Q: The target is an anti-sigma-factor antagonist from Jonesia, or possibly one domain of it: MTQTHKLNSLSSCDEVSYHMHGRQAVIVLRGEIDIDIQSCFARVAEMLHPHTDDIVVDAEGVEFIDSSGIAVLGQIAHNHPGRVTLLNAPPTMLFILEVTQLIDVIRLESGHLTKYLDSAVPTHAE

The starting design is a 64-residue minibinder: SSFIEKAIELLIELFEPNMTDEQKEEVGKIVDEVIEGTTDPKEMHREIFMKVVEFLKKNEEAAQ

Predicted complex (target, then binder):
Amino acid sequence: MTQTHKLNSLSSCDEVSYHMHGRQAVIVLRGEIDIDIQSCFARVAEMLHPHTDDIVVDAEGVEFIDSSGIAVLGQIAHNHPGRVTLLNAPPTMLFILEVTQLIDVIRLESGHLTKYLDSAVPTHAE
Amino acid sequence: SSFIEKAIELLIELFEPNMTDEQKEEVGKIVDEVIEGTTDPKEMHREIFMKVVEFLKKNEEAAQ
Repeated sequence: MTQTHKLNSLSSCDEVSYHMHGRQAVIVLRGEIDIDIQSCFARVAEMLHPHTDDIVVDAEGVEFIDSSGIAVLGQIAHNHPGRVTLLNAPPTMLFILEVTQLIDVIRLESGHLTKYLDSAVPTHAE
Repeated sequence: SSFIEKAIELLIELFEPNMTDEQKEEVGKIVDEVIEGTTDPKEMHREIFMKVVEFLKKNEEAAQ
């Protein structure tokens, strides 16, 4: 079943949004992901069910992320082993993933977010 | 203060498994120096985080 719907934001903050399409969750991070945003990001993470089979986290828009944001990402990766892809992580974020050993449980990729949407999604086609 | 203490504790929990006792001691000094030099809690946490990451990166390069 292919959907033509645009990404829906189900979060209560601008820095974290997500879209659920079938068994795939797409989380978009942008701006500064810090302690002020942790509860919002954690709430999105809690919406992920164990049967959510593919989780894509797009970090292209991340300007800064601290230990609170990384901890939520780590929780997601722990709860969904082998199912998390992180797109376009900035170099500082990549280093943090290395030293915290999260790189061993998160797949790193580059590319346009639209490649990971389960359907053909015209970005302006309403 | 509770806000910044919680953020620092989380930082330590994330990095501690991969730090030696000597590295933990150095991180403690970084935290103390930033706390003494910064009054804005968010700026303080951001600076601690960036300095700790930079310190660990430098030590990883030396350990290769």

What is the site like?

A: It combines hydrophobic residues, including Phe64, Phe95, Ile96 and Val99, with an acidic patch of Glu32, Asp34 and Asp36. The binder meets it with helices 1 and 3. All structures and binding changes here are computed, not measured. Each variant is compared with its parent, the best design up to that point.

Q: What does Leu10Ser+Leu11Tyr+Val53Met in the binder do to binding?

A: It weakens predicted binding, so the parent stays. In the parent's helix 1, Leu10 rests against the target's Ser67, Ser68 and Ala71, and Leu11 against Ser67. Val53, in helix 3, meets the target's Phe95 and Ile96. The variant cannot be placed reliably. The larger side chains may crowd the interface, but no single replacement can be blamed.

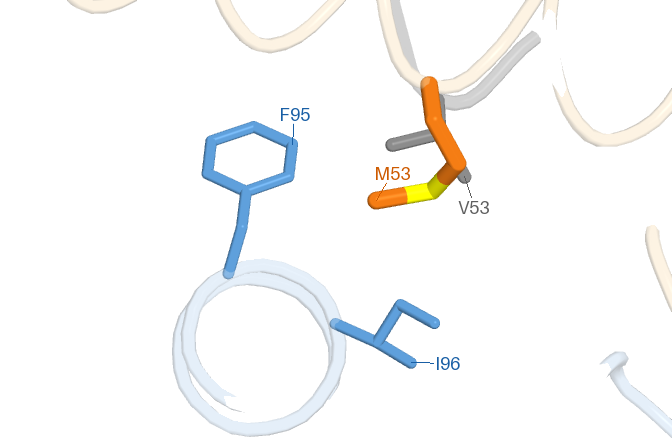
Val53Met beside Phe95 and Ile96, with the old side chain gray, the new one orange and target residues blue. The close-ups each come from a single predicted structure, whose polar contacts are dashed; only those that persist from model to model count as bonds in the text.

Q: Would you expect Lys57Glu to help this binder engage the target?

A: No, predicted engagement seems unaffected, and the parent is kept. Lysine and glutamate both lie against the target's Phe95 from helix 3, suggesting that this contact uses the side chain's carbon stem more than its charge. Elsewhere, binder Leu10 loses touch with target Ser68.

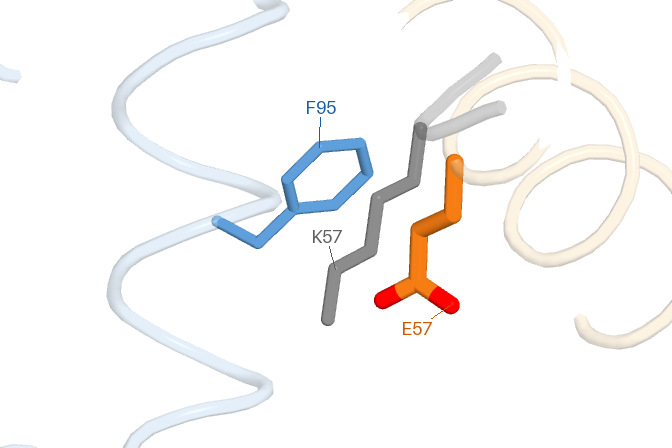
Lys57Glu beside the target's Phe95.

Q: Does Phe3Asp+His45Phe favour binding or disfavour it?

A: It is predicted to disfavour it, and is dropped. Phe3 in helix 1 normally covers the target's Ile35, while His45 in helix 3 hydrogen-bonds to the target's Asp66. No dependable arrangement emerges for the variant. Aspartate is a poor partner for isoleucine, and phenylalanine cannot make that hydrogen bond, so either replacement could contribute.

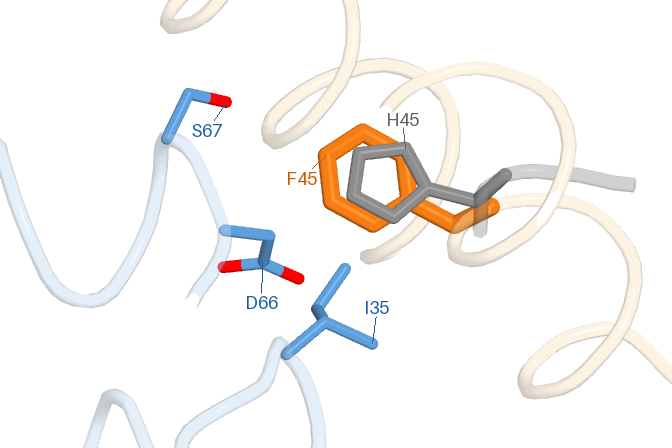
His45Phe with the target's Ile35, Asp66 and Ser67.

Q: Is binding better after Arg46Asn+Leu56Phe, or not?

A: No, it is predicted to be worse, so neither is kept. In the parent's helix 3, Arg46 forms a salt bridge with target Glu32 and leans on target Phe64, while Leu56 touches target Phe95. The variant's placement is uncertain. Short, neutral asparagine cannot reproduce the salt bridge, though its effect is not separated from that of Leu56Phe.

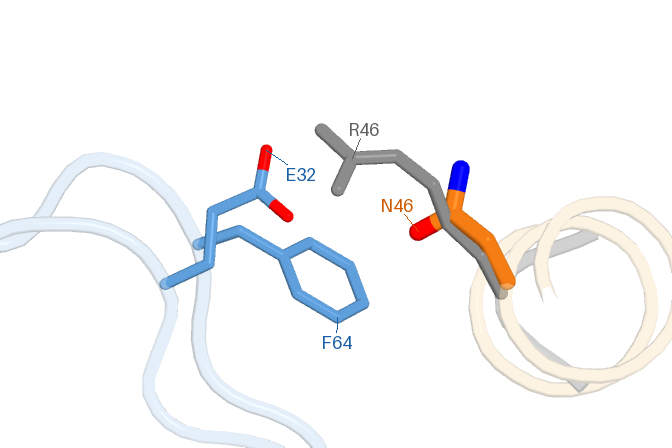
Arg46Asn laid onto the parent's pose, with the target's Glu32 and Phe64.

Q: Would the Leu10Glu+Leu11Met variant hurt the binder's grip on the target?

A: No, it is expected to improve it, and becomes the parent. In helix 1, Glu10 gives up leucine's contacts with the target's Ser67, Ser68 and Ala71 and finds no lasting partner, while Met11 still meets Ser67. Binder Asn18 gains packing against target Val99, and binder His45 loses its packing against target Asp66. These shifts do not clearly explain the gain.

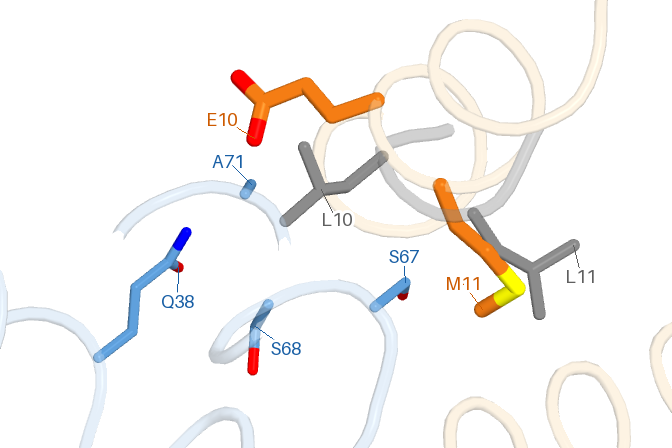
Leu10Glu+Leu11Met with the target's Gln38, Ser67, Ser68 and Ala71.

Q: What does Phe49Pro do to binding?

A: It greatly weakens predicted binding and is discarded. Phe49 reaches from helix 3 into the middle of the site, among the target's Phe64, Ile65, Asp66, Ser67 and Ile96. With proline, the binder has no convincing position on the target. Proline removes the aromatic ring and lacks the backbone hydrogen a helix needs, so it probably disturbs both packing and shape.

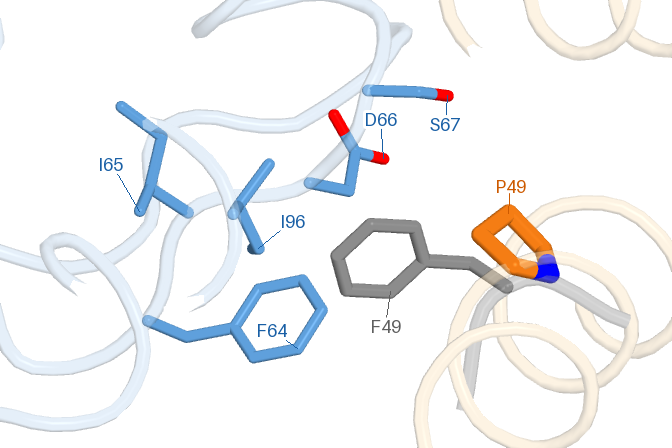
Phe49Pro laid onto the parent's pose, with the target's Phe64, Ile65, Asp66, Ser67 and Ile96.

Q: Would you expect Pro17Val to help the binder engage the target?

A: Yes, it is predicted to help, and is carried forward. Pro17 in helix 1 has no consistent partner, whereas valine nestles against the target's Thr100 and Gln101. That added packing may explain the gain, perhaps along with a less constrained backbone. Binder His45 also gains a hydrogen bond to target Asp66, while binder Asn18 stops packing against target Val99.

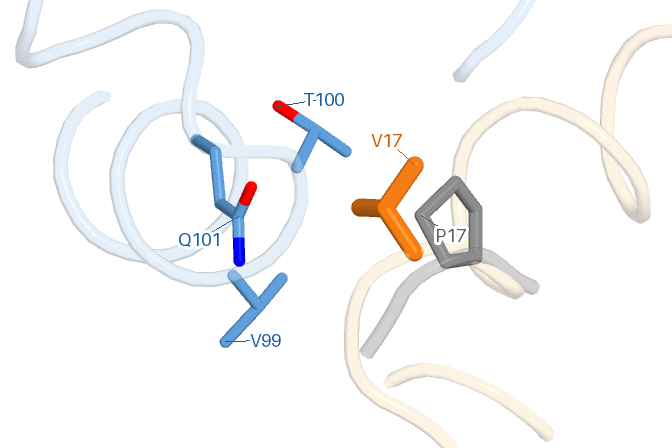
Pro17Val with the target's Val99, Thr100 and Gln101.

Q: Does Phe49His favour binding or disfavour it?

A: Neither, the prediction suggests, so Phe49 stays. Histidine retains the packing against the target's Phe64 and Asp66, loses Ile96, and hydrogen-bonds to the backbone of Ser67. The bond from binder His45 to target Asp66 disappears. Unlike proline, histidine offers a flat ring compatible with a helix, which may be what this position needs.

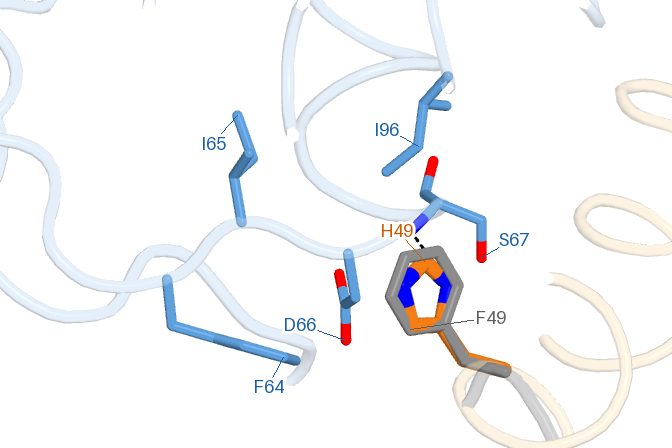
Phe49His with the target's Phe64, Ile65, Asp66, Ser67 and Ile96.

Q: Is binding better after Lys57Gln, or not?

A: Not better; predicted binding is about the same, and the parent stands. Glutamine lies against the target's Phe95 just as lysine does. Positive, negative and neutral side chains all make this contact, so charge appears to matter little here.

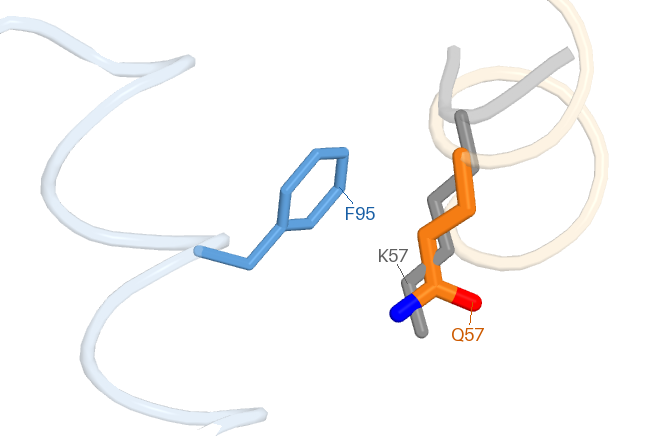
Lys57Gln beside the target's Phe95.

Q: Would the Leu14Met+Lys42Ile variant hurt the binder's grip?

A: No, modelled binding holds steady, and the pair is not adopted. In helix 1, Met14 keeps leucine's contacts with the target's Ser67, Ile70 and Thr100 and adds Ala71. In helix 3, Ile42 forfeits lysine's salt bridges to the target's Asp34 and Asp36, only grazing Ile35 and Asp36. Binder Glu60 picks up target Phe95, and binder His45 loses its bond to target Asp66. Gains and losses may cancel, or each may be small.

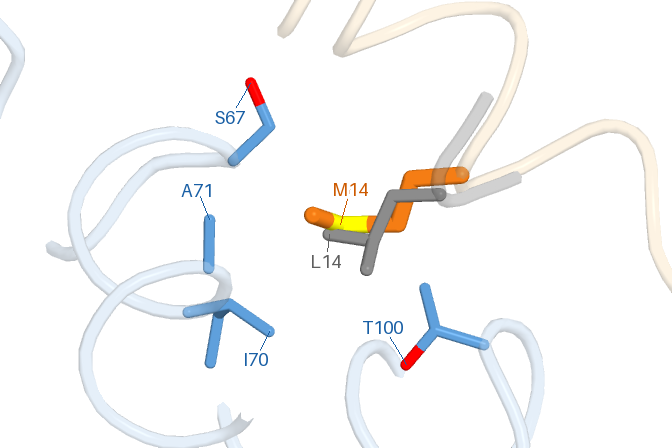
Leu14Met with the target's Ser67, Ile70, Ala71 and Thr100.

Q: What does Leu56Asn do to binding?

A: It sharply weakens predicted binding, so leucine remains. Leu56 in helix 3 presses against the target's Phe95, and the variant yields no trustworthy complex. Asparagine is similar in size but polar and less suited to a helix, so it probably costs hydrophobic contact, helix stability or both.

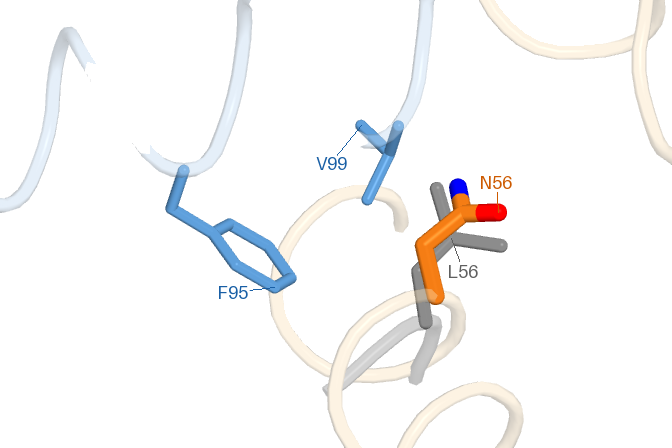
Leu56Asn with the target's Phe95 and Val99.

Q: Would you expect Arg46Ile to help engagement?

A: No, it is predicted to hinder engagement severely, and is set aside. Arg46 pairs with the target's Glu32 and lies along Phe64; with isoleucine, the binder's position is unresolved. This replacement stands alone, so it suggests that hydrophobicity cannot substitute for arginine's reach and positive charge.

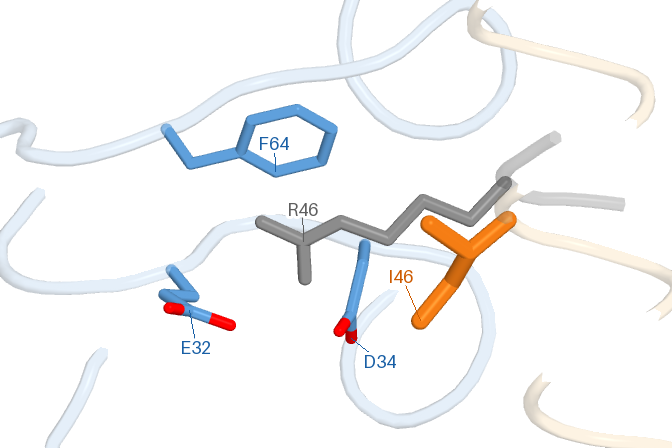
Arg46Ile laid onto the parent's pose, with the target's Glu32, Asp34 and Phe64.

Q: Does Asn59Glu favour binding or disfavour it?

A: It favours it in the prediction, giving a new parent. Neither side chain at this helix 3 position keeps in contact with the target, and binder His45 loses its hydrogen bond to target Asp66, so the contacts do not explain the result. Glutamate's greater preference for helices is one possible reason.

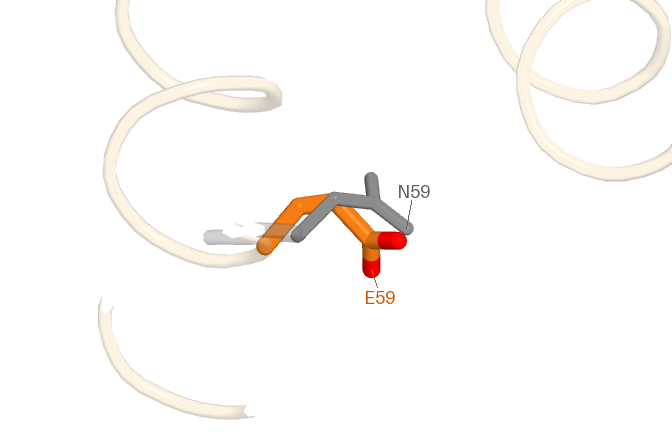
Asn59Glu, with no target residue near enough to draw.

Q: Is binding better after Asn18Ser+Met50Ile+Lys57Gln, or not?

A: Predicted binding is better, yes, and all three are carried forward. In helix 1, Asn18 touches and hydrogen-bonds to the target's Gln101; Ser18 instead sits against target Val99 and bonds to its backbone. In helix 3, Ile50 and Gln57 preserve the contacts with target Phe64 and Phe95 respectively, and Val53 gains contact with target Ile96. Lys57Gln alone is neutral in an earlier parent, which points toward the other replacements or the combination.

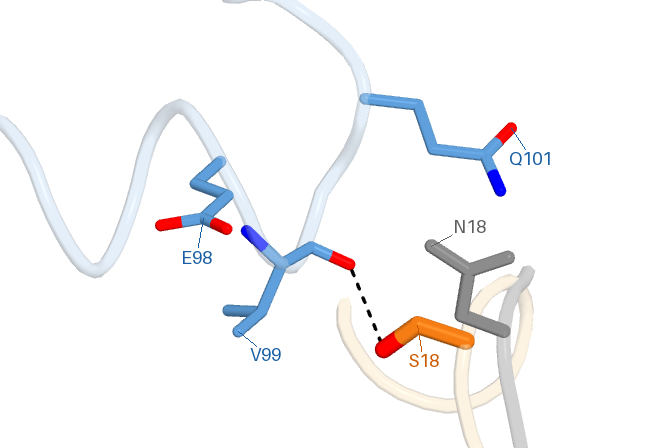
Asn18Ser with the target's Glu98, Val99 and Gln101.

Q: Would the Phe3Ile+Arg46Trp variant hurt the binder's grip?

A: Yes, predicted binding is far weaker, and the parent is retained. There, binder Phe3 meets target Ile35, and binder Arg46 engages target Glu32 and Phe64. The variant's contacts cannot be assigned with confidence. Bulky tryptophan cannot form the salt bridge, which fits the other losses on replacing Arg46, although Phe3Ile may contribute.

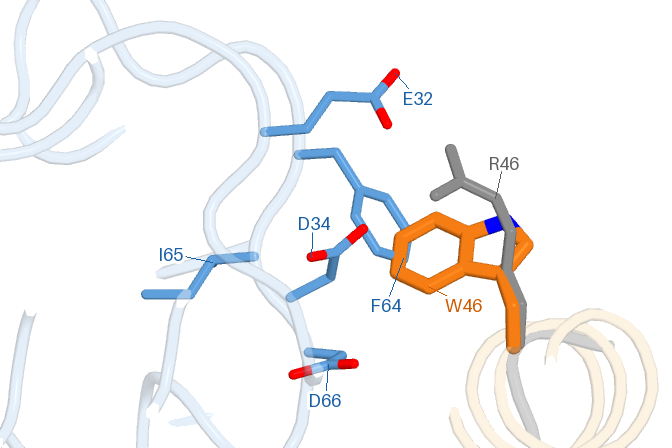
Arg46Trp laid onto the parent's pose, with the target's Glu32, Asp34, Phe64, Ile65 and Asp66.

Q: What does Ala7His do to binding?

A: Nothing notable; predicted binding holds steady, and alanine stays. Ala7 in helix 1 just brushes the target's Ile35. Histidine packs against it and hydrogen-bonds to target Gln38, yet brings no clear benefit, perhaps because taking polar groups out of water offsets the new contacts.

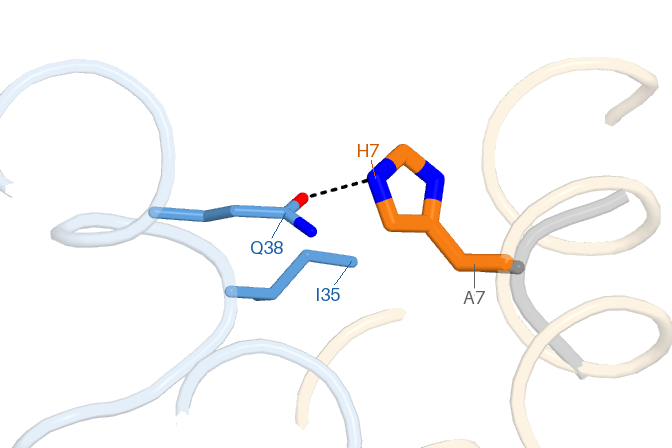
Ala7His with the target's Ile35 and Gln38.

Q: Which design comes out best overall?

A: The one carrying Leu10Glu+Leu11Met+Pro17Val+Asn18Ser+Met50Ile+Lys57Gln+Asn59Glu. Its predicted binding is far better than the starting design's, and its interface is modelled with confidence. Its sequence is: SSFIEKAIEEMIELFEVSMTDEQKEEVGKIVDEVIEGTTDPKEMHREIFIKVVEFLQKEEEAAQ

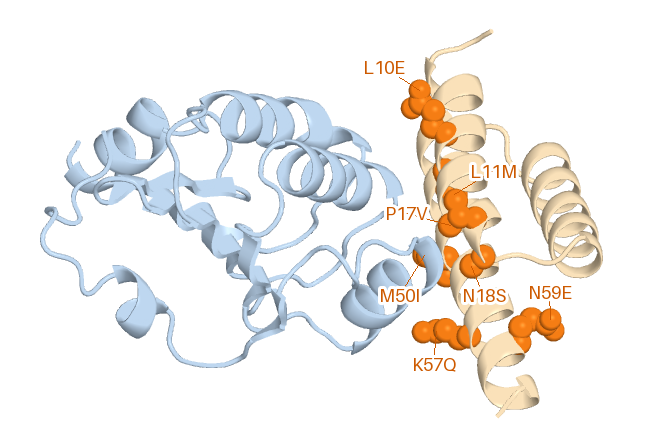
The whole final complex, with the target pale blue, the binder pale orange and side chains that differ from the start as orange spheres.

Q: What does this target want from a binder?

A: Most clearly, the predictions favour a helix 3 with arginine at 46 for the target's Glu32 and Phe64, a flat ring at 49 against target Phe64 and Asp66, and hydrophobic leucine at 56 against target Phe95. Binder Ile50 and Val53 extend that hydrophobic face, while position 57 accepts lysine, glutamate or glutamine. Binder Lys42 complements the acidic patch but appears replaceable, at least alongside Leu14Met.

On helix 1, they favour valine at 17 against the target's Thr100 and Gln101. The best design also packs Phe3, Met11, Leu14 and Phe15 against the target and bonds Ser18 to its backbone, though their individual contributions are not isolated. Glutamate fits at binder positions 10 and 59 without a steady target partner.

The predictions argue against trading away Arg46, putting proline at 49 or placing a short polar side chain at 56, and against assuming that an added contact means tighter binding.